The target, a ketosteroid isomerase-like protein from Propionibacteriales: MTSTPDLHTAAQAFVAEAERMTNQRDVDGIRDVFAEDGHQVAVLDGILIESRGIDEIHSAWRTMCAFMERRAMFVEKSLVAADRTTIVNEWTGTVAGRRSARGIEVWRRGEDGRVVDQRLYGFLDPRPESSPVAGLRMLASHPLTALALARARRNP

The starting antibody Fv: VH: EVQLQQPGPVLVKPGASVRMSCKASGYNTDGILINWVKQSHGKSLEWIGIIRLSGSLEKYNQKFKGKATLTVDTSSSTAYMELNSLTSEDSAVYYCTRWRSRLQSFYDEDYWGQGTSVTVSS VL: DVVLTQTPLSLPVNIGDQASISCKSTKSLEDKYGVNSLDWYLQKPGQSPQLLIYLASIRASGVPDRFSGSGSGTDFTLKISRVEAEDLGVYYCFQDKDGPTFGSGTKLEIK

Folding the sequences together gives this model.
């Protein structure tokens, strides 16, 4: 596979199958995706979850599939960019039939084509919004960051 | 690399059963999916079913339910297929295969066993 | 079940000829991204099938550029621009979008 259209087509197929696997709770399918020494990092609503090696990745995926089933979470994934080693997709989701979750995934493949590193950044809280309530949440949880942002807005 | 090893030809009597193996070797074999395929002499290929070497997934083509039984021995990374109540229509070459994973769309690695020829003779 | 119908069933050629093989599917193999999950295999005499083309148009590793795949939805074509002796055998299309099925086969043979 050497052409840019072939790379794009293959990346779209990967993202489509990742979406299917997510929505169908394909717990064991993750073992076909990652290298044996693969590494996954997820940052979901500011919480870091790190898995090293296929057994930890499989265990974390089993837990996530159970969560998604209990919360009736369903996703739609869209390819953003790809090259020979990297695939980037966005996703959106519904949780309990309402409020959109969203995020981005970066997948890096090794020489044998299996994923050696995957980064997930996402929000499962369906209310990321620019509102006074969101500002109060930020101030309560990250007061120094909120103050720094306020100071930056006043004195650019 | 994954390799799939199948036994050589077998001759069996009508009405008997036959159990054939597919031994997977190579890297990361526990989670792979093994498909079984029938090819009657001079004809196309028919999918029989699929089984994961961990034993966690097992599906059959409706046509082969009751005829074929798929099992695994996880300790030896070996998939098995048993065909029961053999008739002359069961004479065929039977392949085990790990065809390209849909989740690994950049992979073009396709692994087929050499096939086991089953001849059912009166 | 998705049925894959190949034409012709037998394709006699001379070495150096162009060959064209058609595969028609009873259901669309195209997903929401426009990706078509149709593969092509060659089975040489006495051998297991070997992958030639996947996702309708992508050549597998080691497959010469004289092989090309095209098509979308329900209609797909495999072309060989200049047939060589090593290309003889039976060609099958294959899909696994909705339960795995193989086409009826096209035997490429010398006139």
């Amino acid at each position: 596979m050497t052409s840019t259209p072939d790379l794009h087509t293959a990346a779209q197929a990967f993202v489509a199958e990742a979406e299917r696997m997510t929505n169908q709770r394909d717990v064991d399918g993750i073992r076909d995706v990652f290298a044996e020494d693969g590494h996954q990092v997820a940052v979901l609503d500011g919480i870091l979850i790190e898995s090293r090696g296929i057994d930890e990745i499989h265990s974390a995926w089993r837990t996530m599939c159970a969560f998604m089933e209990r919360r009736a979470m369903f996703v739609e994934k869209s390819l953003v960019a790809a090259d020979r080693t990297t695939i980037v997709n966005e996703w959106t989701g519904t949780v309990a039939g309402r409020r959109s979750a969203r995020g981005i995934e970066v997948w890096r493949r090794g020489e044998d084509g299996r994923v050696v590193d995957q980064r997930l950044y996402g929000f499962l809280d369906p209310r990321p919004e620019s509102s006074p309530v969101a500002g109060l949440r930020m101030l309560a949880s990250h007061p120094l960051t909120a103050l720094a942002l306020a100071r930056a807005r006043r004195n650019p | 690399e994954v390799q799939l090893q199948q036994p050589g030809p077998v001759l069996v009597k009508p009405g008997a059963s036959v159990r054939m193996s597919c031994k997977a070797s190579g890297y990361n074999t526990d989670g792979i999916l093994i498909n079984w395929v029938k090819q009657s002499h001079g004809k196309s290929l028919e999918w029989i079913g699929i089984i994961r070497l961990s034993g966690s997934l097992e599906k059959y083509n409706q046509k082969f339910k009751g005829k074929a039984t798929l099992t695994v021995d996880t300790s030896s990374s070996t998939a098995y297929m048993e065909l029961n109540s053999l008739t002359s229509e069961d004479s065929a070459v039977y392949y085990c295969t790990r065809w390209r994973s849909r989740l690994q769309s950049f992979y073009d690695e396709d692994y087929w066993g050499q096939g086991t020829s089953v001849t059912v003779s009166s | 079940d998705v049925v894959l119908t190949q034409t012709p069933l037998s394709l006699p050629v001379n070495i150096g000829d162009q060959a064209s093989i058609s595969c028609k599917s009873t259901k669309s193999l195209e997903d929401k991204y426009g990706v078509n999950s149709l593969d092509w295999y060659l089975q040489k005499p006495g051998q297991s099938p070997q992958l030639l083309i996947y996702l309708a148009s992508i050549r597998a590793s080691g497959v010469p550029d004289r092989f090309s795949g095209s098509g979308s939805g329900t209609d797909f074509t495999l072309k060989i621009s200049r047939v060589e002796a090593e290309d003889l055998g039976v060609y099958y299309c294959f899909q696994d979008k909705d339960g795995p099925t193989f086409g009826s086969g096209t035997k490429l043979e010398i006139k």

Numbering runs sequentially along each chain, and antibody residues are marked heavy-chain or light-chain. The site covers the target's first helix, a helical stretch around D32, and the turn from R109 to R114. All structures and effects described here come from computation, not measurement.

Consider heavy-chain Y107→Q. Does it raise, lower, or preserve predicted binding? Preserves it. In CDR-H3, tyrosine rests against target D112 and G113. Glutamine keeps the D112 contact and hydrogen-bonds to the E111 backbone, apparently an even trade. The starting design remains the current lead.

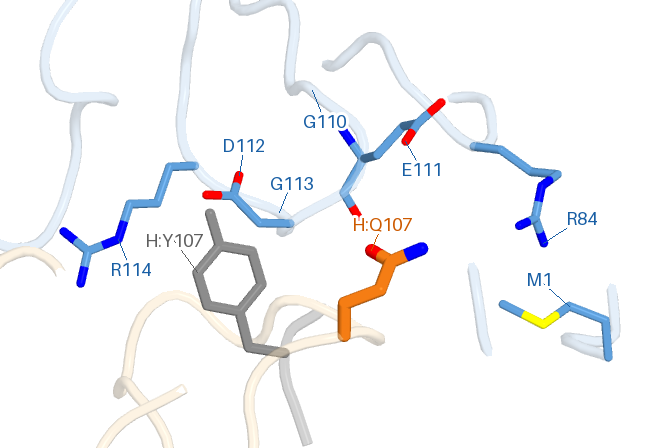
Heavy-chain Y107→Q near target E111, D112 and G113, with the old side chain gray, the new one orange and the target blue. Throughout, dashed lines are the polar contacts of just the one model drawn; the text counts only contacts that most of the models share.

If I introduce heavy-chain S105→T, does predicted binding go down? No, it holds steady. This CDR-H3 serine only grazes target A10 and A13. Threonine's extra methyl brings closer contact with A10 but no clear benefit, so it is not kept.

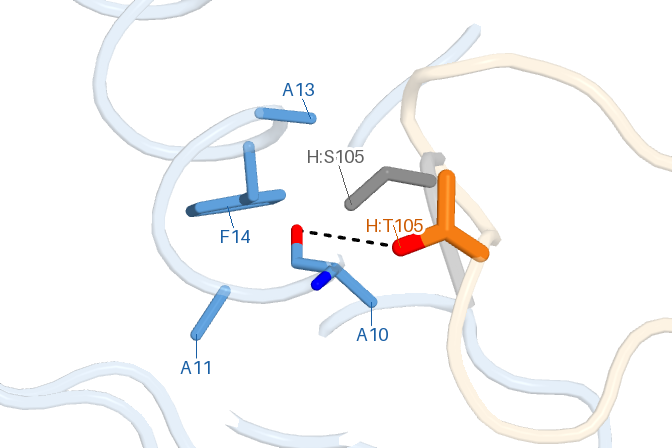
Heavy-chain S105→T beside target A10 and A13.

Is the heavy-chain L103→D variant predicted to be a poorer binder than the current lead? Yes, a far poorer one. In CDR-H3, leucine lies against target E17 and V33. The variant cannot be placed reliably, plausibly because aspartate removes hydrophobic surface and puts a negative charge beside E17.

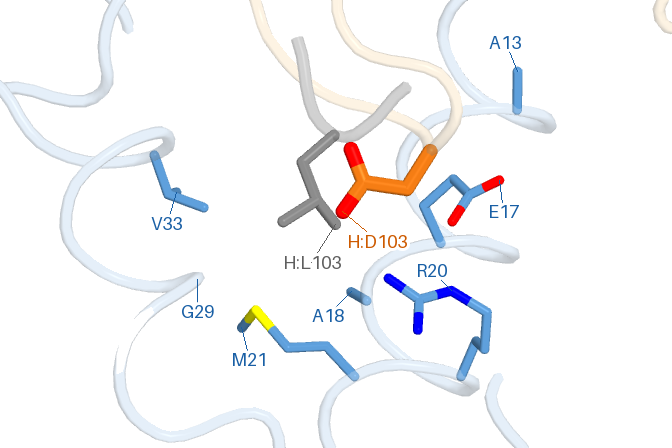
Heavy-chain L103→D laid onto the earlier pose, near target E17 and V33.

Consider heavy-chain R52→H. Does it raise, lower, or preserve predicted binding? Lowers it sharply. This CDR-H2 arginine only brushes target D28 and D32, yet with histidine the model finds no convincing complex. Such faint contacts do not explain the loss.

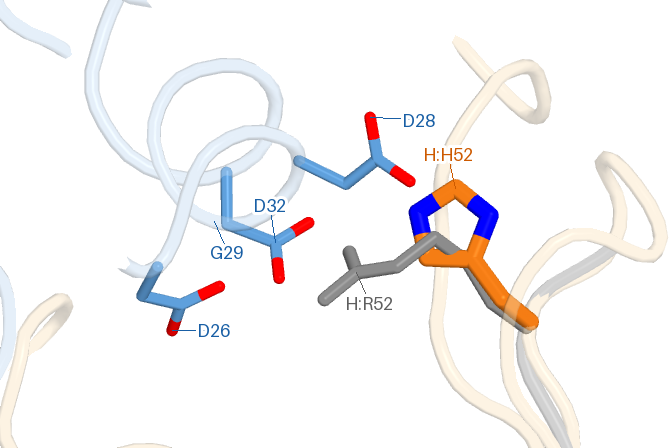
Heavy-chain R52→H laid onto the earlier pose, near target D28 and D32.

If I introduce heavy-chain Q104→S, does predicted binding go down? No, it holds. The shorter CDR-H3 side chain gives up a hydrogen bond to the target D32 backbone and only skims R109 and G113. A new bond from the heavy-chain L103 backbone to target R109 may compensate. The current lead stands.

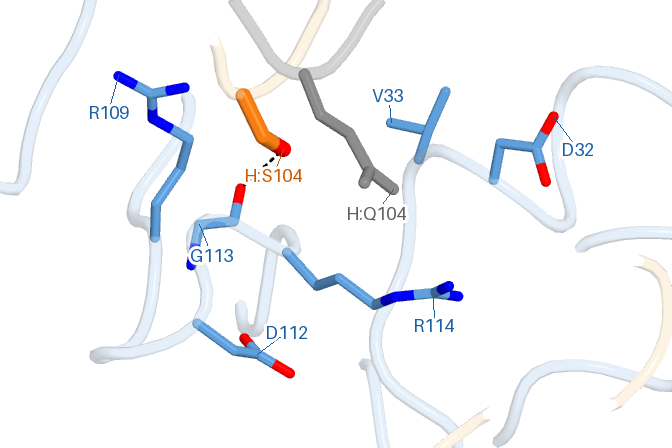
Heavy-chain Q104→S among target D32, R109 and G113.

Is the heavy-chain I32→V variant predicted to be a poorer binder? No, an equivalent one, and it is set aside. In CDR-H1, isoleucine has no consistent target contact, and valine just grazes target D32. Contacts appear elsewhere, including a salt bridge from heavy-chain R98 to target D32, without a net gain.

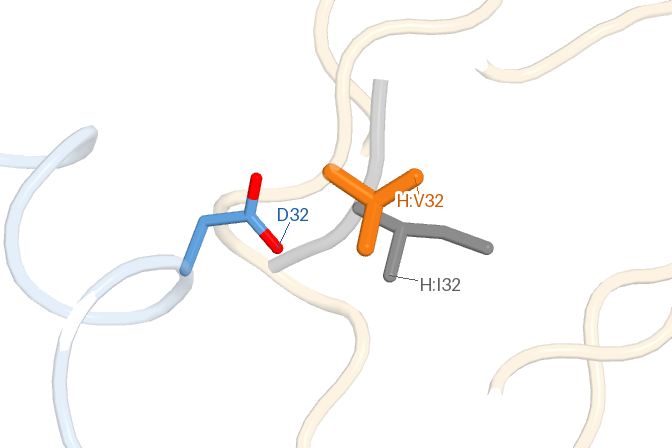
Heavy-chain I32→V near target D32.

Consider light-chain V35→Y. Does it raise, lower, or preserve predicted binding? Lowers it greatly. This CDR-L1 valine fits against T9 and Q12 on the target helix. Tyrosine leaves the docking uncertain, probably because its ring needs more room than the helix allows.

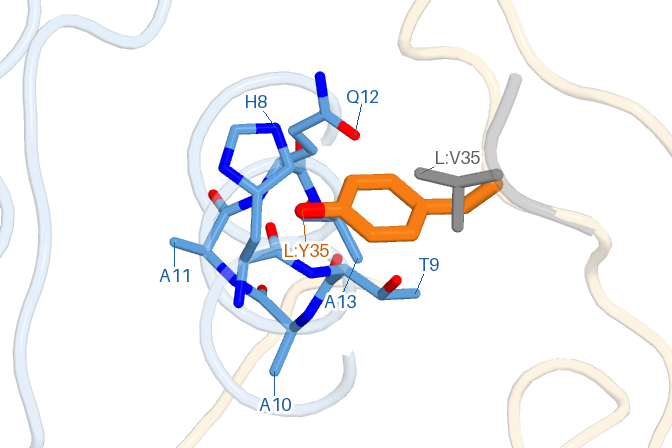
Light-chain V35→Y laid onto the earlier pose, by target T9 and Q12.

If I introduce heavy-chain L103→F and S105→A together, does predicted binding go down? No, it goes up by a large margin. Where leucine meets target E17 and V33, phenylalanine also reaches F14, A18 and M21, and its backbone hydrogen-bonds to R109. Alanine, like the serine before it, makes only glancing contact. Heavy-chain S54 and R98 also gain polar contacts with target D28 and D32, respectively.

An aromatic ring filling a largely hydrophobic pocket is an attractive explanation, but neither CDR-H3 mutation is tested alone, so the credit is shared. This variant becomes the current lead.

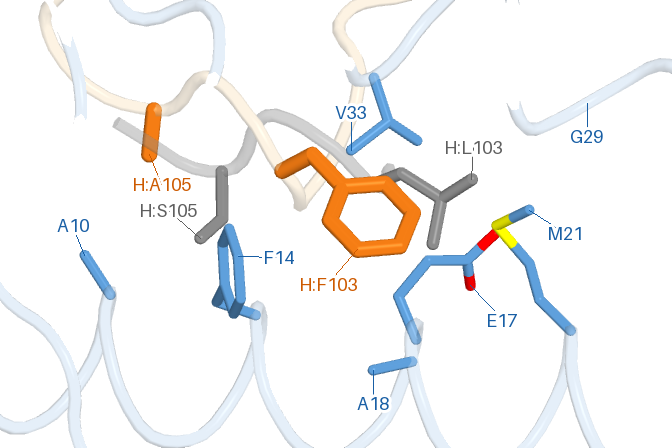
Heavy-chain L103→F and S105→A with target A10, F14, E17, A18, M21 and V33.

Is the light-chain Y33→K variant predicted to be a poorer binder? No, a better one, and it becomes the current lead. In CDR-L1, tyrosine lies along target Q12, A16 and K77, hydrogen-bonding to E19 and the K77 backbone. Lysine keeps the backbone bond, rests on V15 and A16, and forms a salt bridge with E19, while light-chain K32 loses its own. The charge may simply be better placed here.

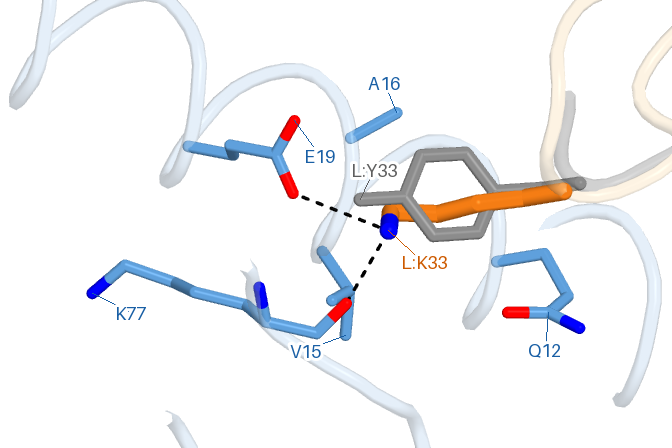
Light-chain Y33→K with target V15, A16, E19 and K77.

Consider light-chain D31→E. Does it raise, lower, or preserve predicted binding? Lowers it. This CDR-L1 aspartate has only slight contact with target A16. The longer glutamate gains a salt bridge with R20 but also approaches E17. That repulsion, along with heavy-chain hydrogen bonds lost at target D28 and R31, may outweigh the gain.

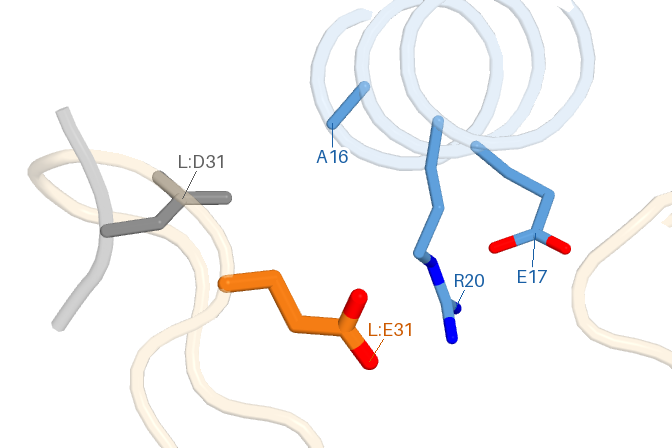
Light-chain D31→E near target A16, E17 and R20.

If I introduce light-chain Y54→W, does predicted binding go down? No, it goes up, and the mutation joins the current lead. This framework tyrosine makes no lasting target contact, and tryptophan only brushes target A10. Heavy-chain Q104 now settles against target G113 and R114, and light-chain K33 against Q12, though other contacts fade. The larger ring may act indirectly, by adjusting the neighboring loops.

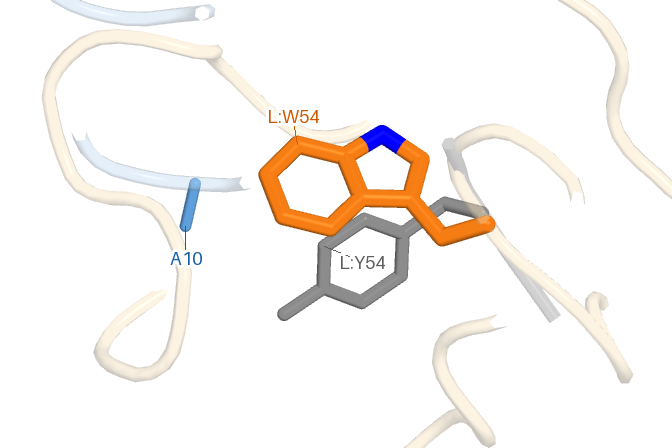
Light-chain Y54→W near target A10.

Is the heavy-chain R52→V variant predicted to be a poorer binder? No, an equivalent one, so arginine stays. In the current lead, this CDR-H2 residue forms a salt bridge with target D26 and leans on D28. Valine loses both, while heavy-chain S101 and Q104 gain hydrogen bonds to target D32. The charge thus looks dispensable here, and histidine's effect in the starting design remains unexplained.

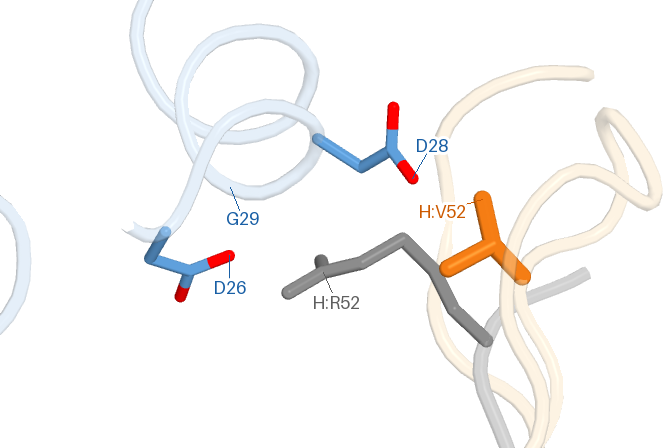
Heavy-chain R52→V near target D26 and D28.

Consider heavy-chain S56→N. Does it raise, lower, or preserve predicted binding? Preserves it. Both side chains hydrogen-bond from CDR-H2 to target D28. Asparagine adds closer contact, but heavy-chain S54 loses its bond to the same aspartate, perhaps canceling the benefit. Serine stays.

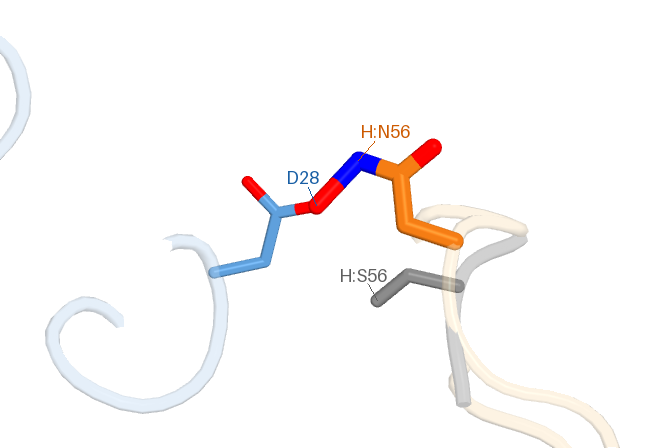
Heavy-chain S56→N beside target D28.

If I introduce light-chain K33→Q, does predicted binding go down? No, it holds steady. Glutamine retains contact with target A16 and the K77 backbone, and its own backbone bonds to Q12. It loses the E19 salt bridge, but light-chain K32 takes that over again. Lysine is kept, although its advantage over tyrosine evidently need not come from charge.

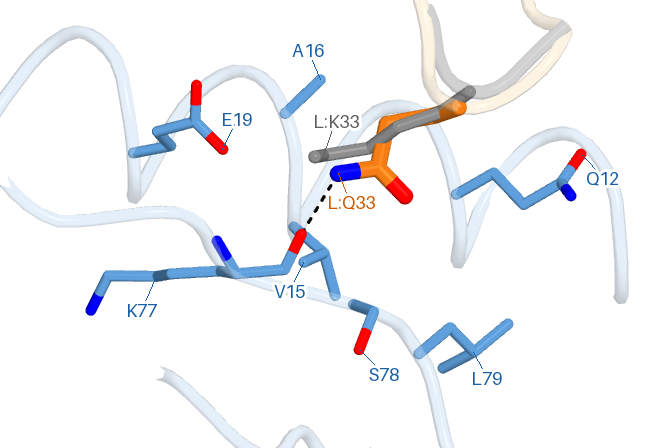
Light-chain K33→Q with target Q12, A16, E19 and K77.

Is the variant with heavy-chain I32→T and Y107→Q predicted to be a poorer binder? No, an equivalent one. In CDR-H1, threonine loosens the contact isoleucine now makes with target D32. In CDR-H3, glutamine keeps target D112 and G113 but lets go of R109 and E111. Heavy-chain R98 loses its salt bridge, while heavy-chain Y27 gains contact with target R114. The combined changes seem tolerable, but neither mutation is adopted.

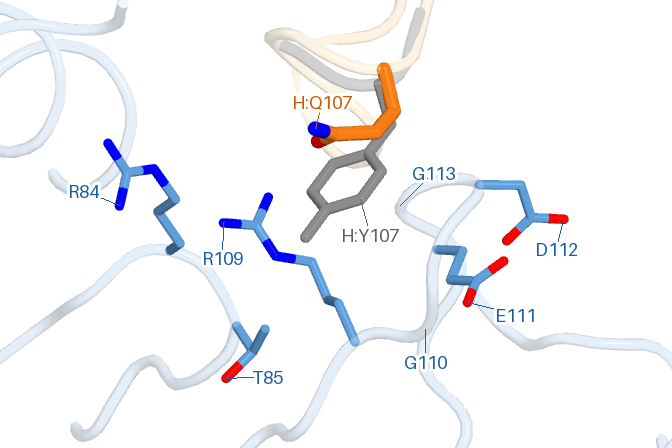
Heavy-chain Y107→Q beside target R109, E111, D112 and G113.

Consider heavy-chain F103→N. Does it raise, lower, or preserve predicted binding? Lowers it steeply. Phenylalanine's contacts with target F14, E17, A18, M21 and V33 dwindle to a graze of E17, and the backbone bond to R109 disappears. The flanking CDR-H3 residues lose contacts too. As with aspartate, a small polar side chain seems unable to anchor the loop in this pocket.

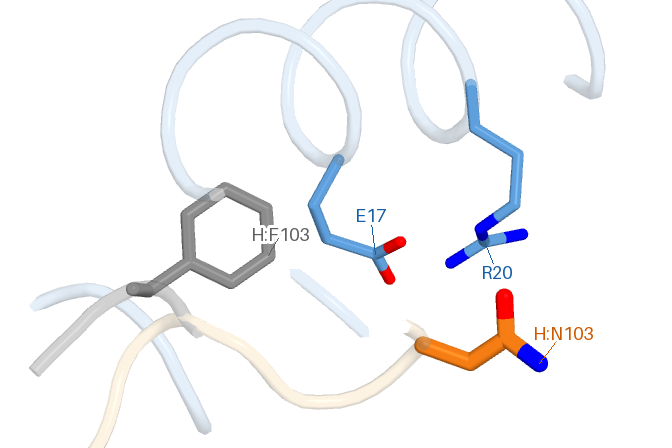
Heavy-chain F103→N near target E17 and R20, with the old binder laid onto the new pose.

If I introduce heavy-chain A105→T, does predicted binding go down? Yes, it drops. Alanine lightly touches target A10 and R109, whereas threonine presses on A10 and hydrogen-bonds to R109, so the contacts alone do not explain the decline. Threonine is neutral in the starting design, which suggests that CDR-H3 may now have less room for a branched side chain.

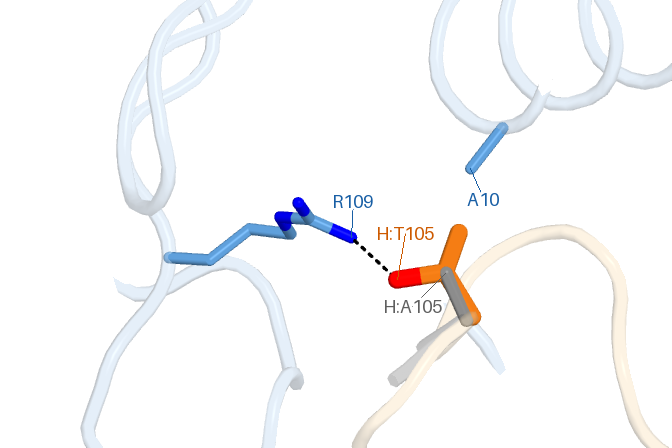
Heavy-chain A105→T between target A10 and R109.

The best design carries heavy-chain L103→F and S105→A with light-chain Y33→K and Y54→W. It is predicted to bind far better than the start, with a confidently modeled interface.

Its sequence: VH: EVQLQQPGPVLVKPGASVRMSCKASGYNTDGILINWVKQSHGKSLEWIGIIRLSGSLEKYNQKFKGKATLTVDTSSSTAYMELNSLTSEDSAVYYCTRWRSRFQAFYDEDYWGQGTSVTVSS VL: DVVLTQTPLSLPVNIGDQASISCKSTKSLEDKKGVNSLDWYLQKPGQSPQLLIWLASIRASGVPDRFSGSGSGTDFTLKISRVEAEDLGVYYCFQDKDGPTFGSGTKLEIK

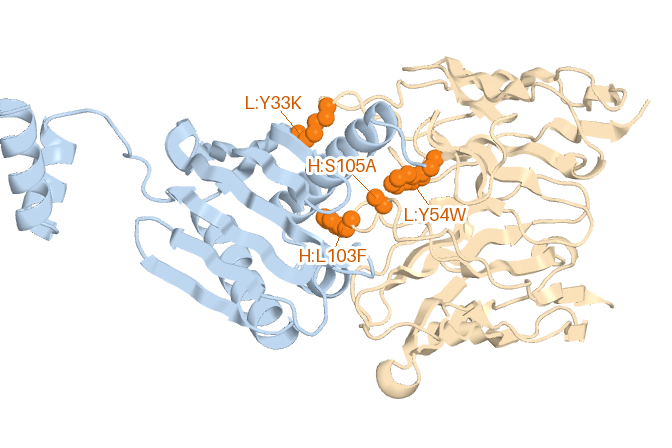
The final complex, target pale blue and antibody pale orange, with side chains that differ from the start as orange spheres.

For this target, the predictions favor a large hydrophobic residue at heavy-chain 103, with phenylalanine occupying the pocket of target F14, A18, M21 and V33, and a small alanine at heavy-chain 105. Along the target helix, they favor compact valine at light-chain 35, lysine or glutamine at light-chain 33 reaching the target K77 backbone, a lysine near target E19, and tryptophan at light-chain 54.

The heavy-chain contacts around target D28, D32 and D112 are more forgiving, with positions 32, 56, 104 and 107 accepting the replacements tried. The predictions disfavor small polar or acidic residues at heavy-chain 103, histidine at heavy-chain 52, threonine at heavy-chain 105 in the improved loop, a bulky ring at light-chain 35, and a longer acid at light-chain 31, near target E17.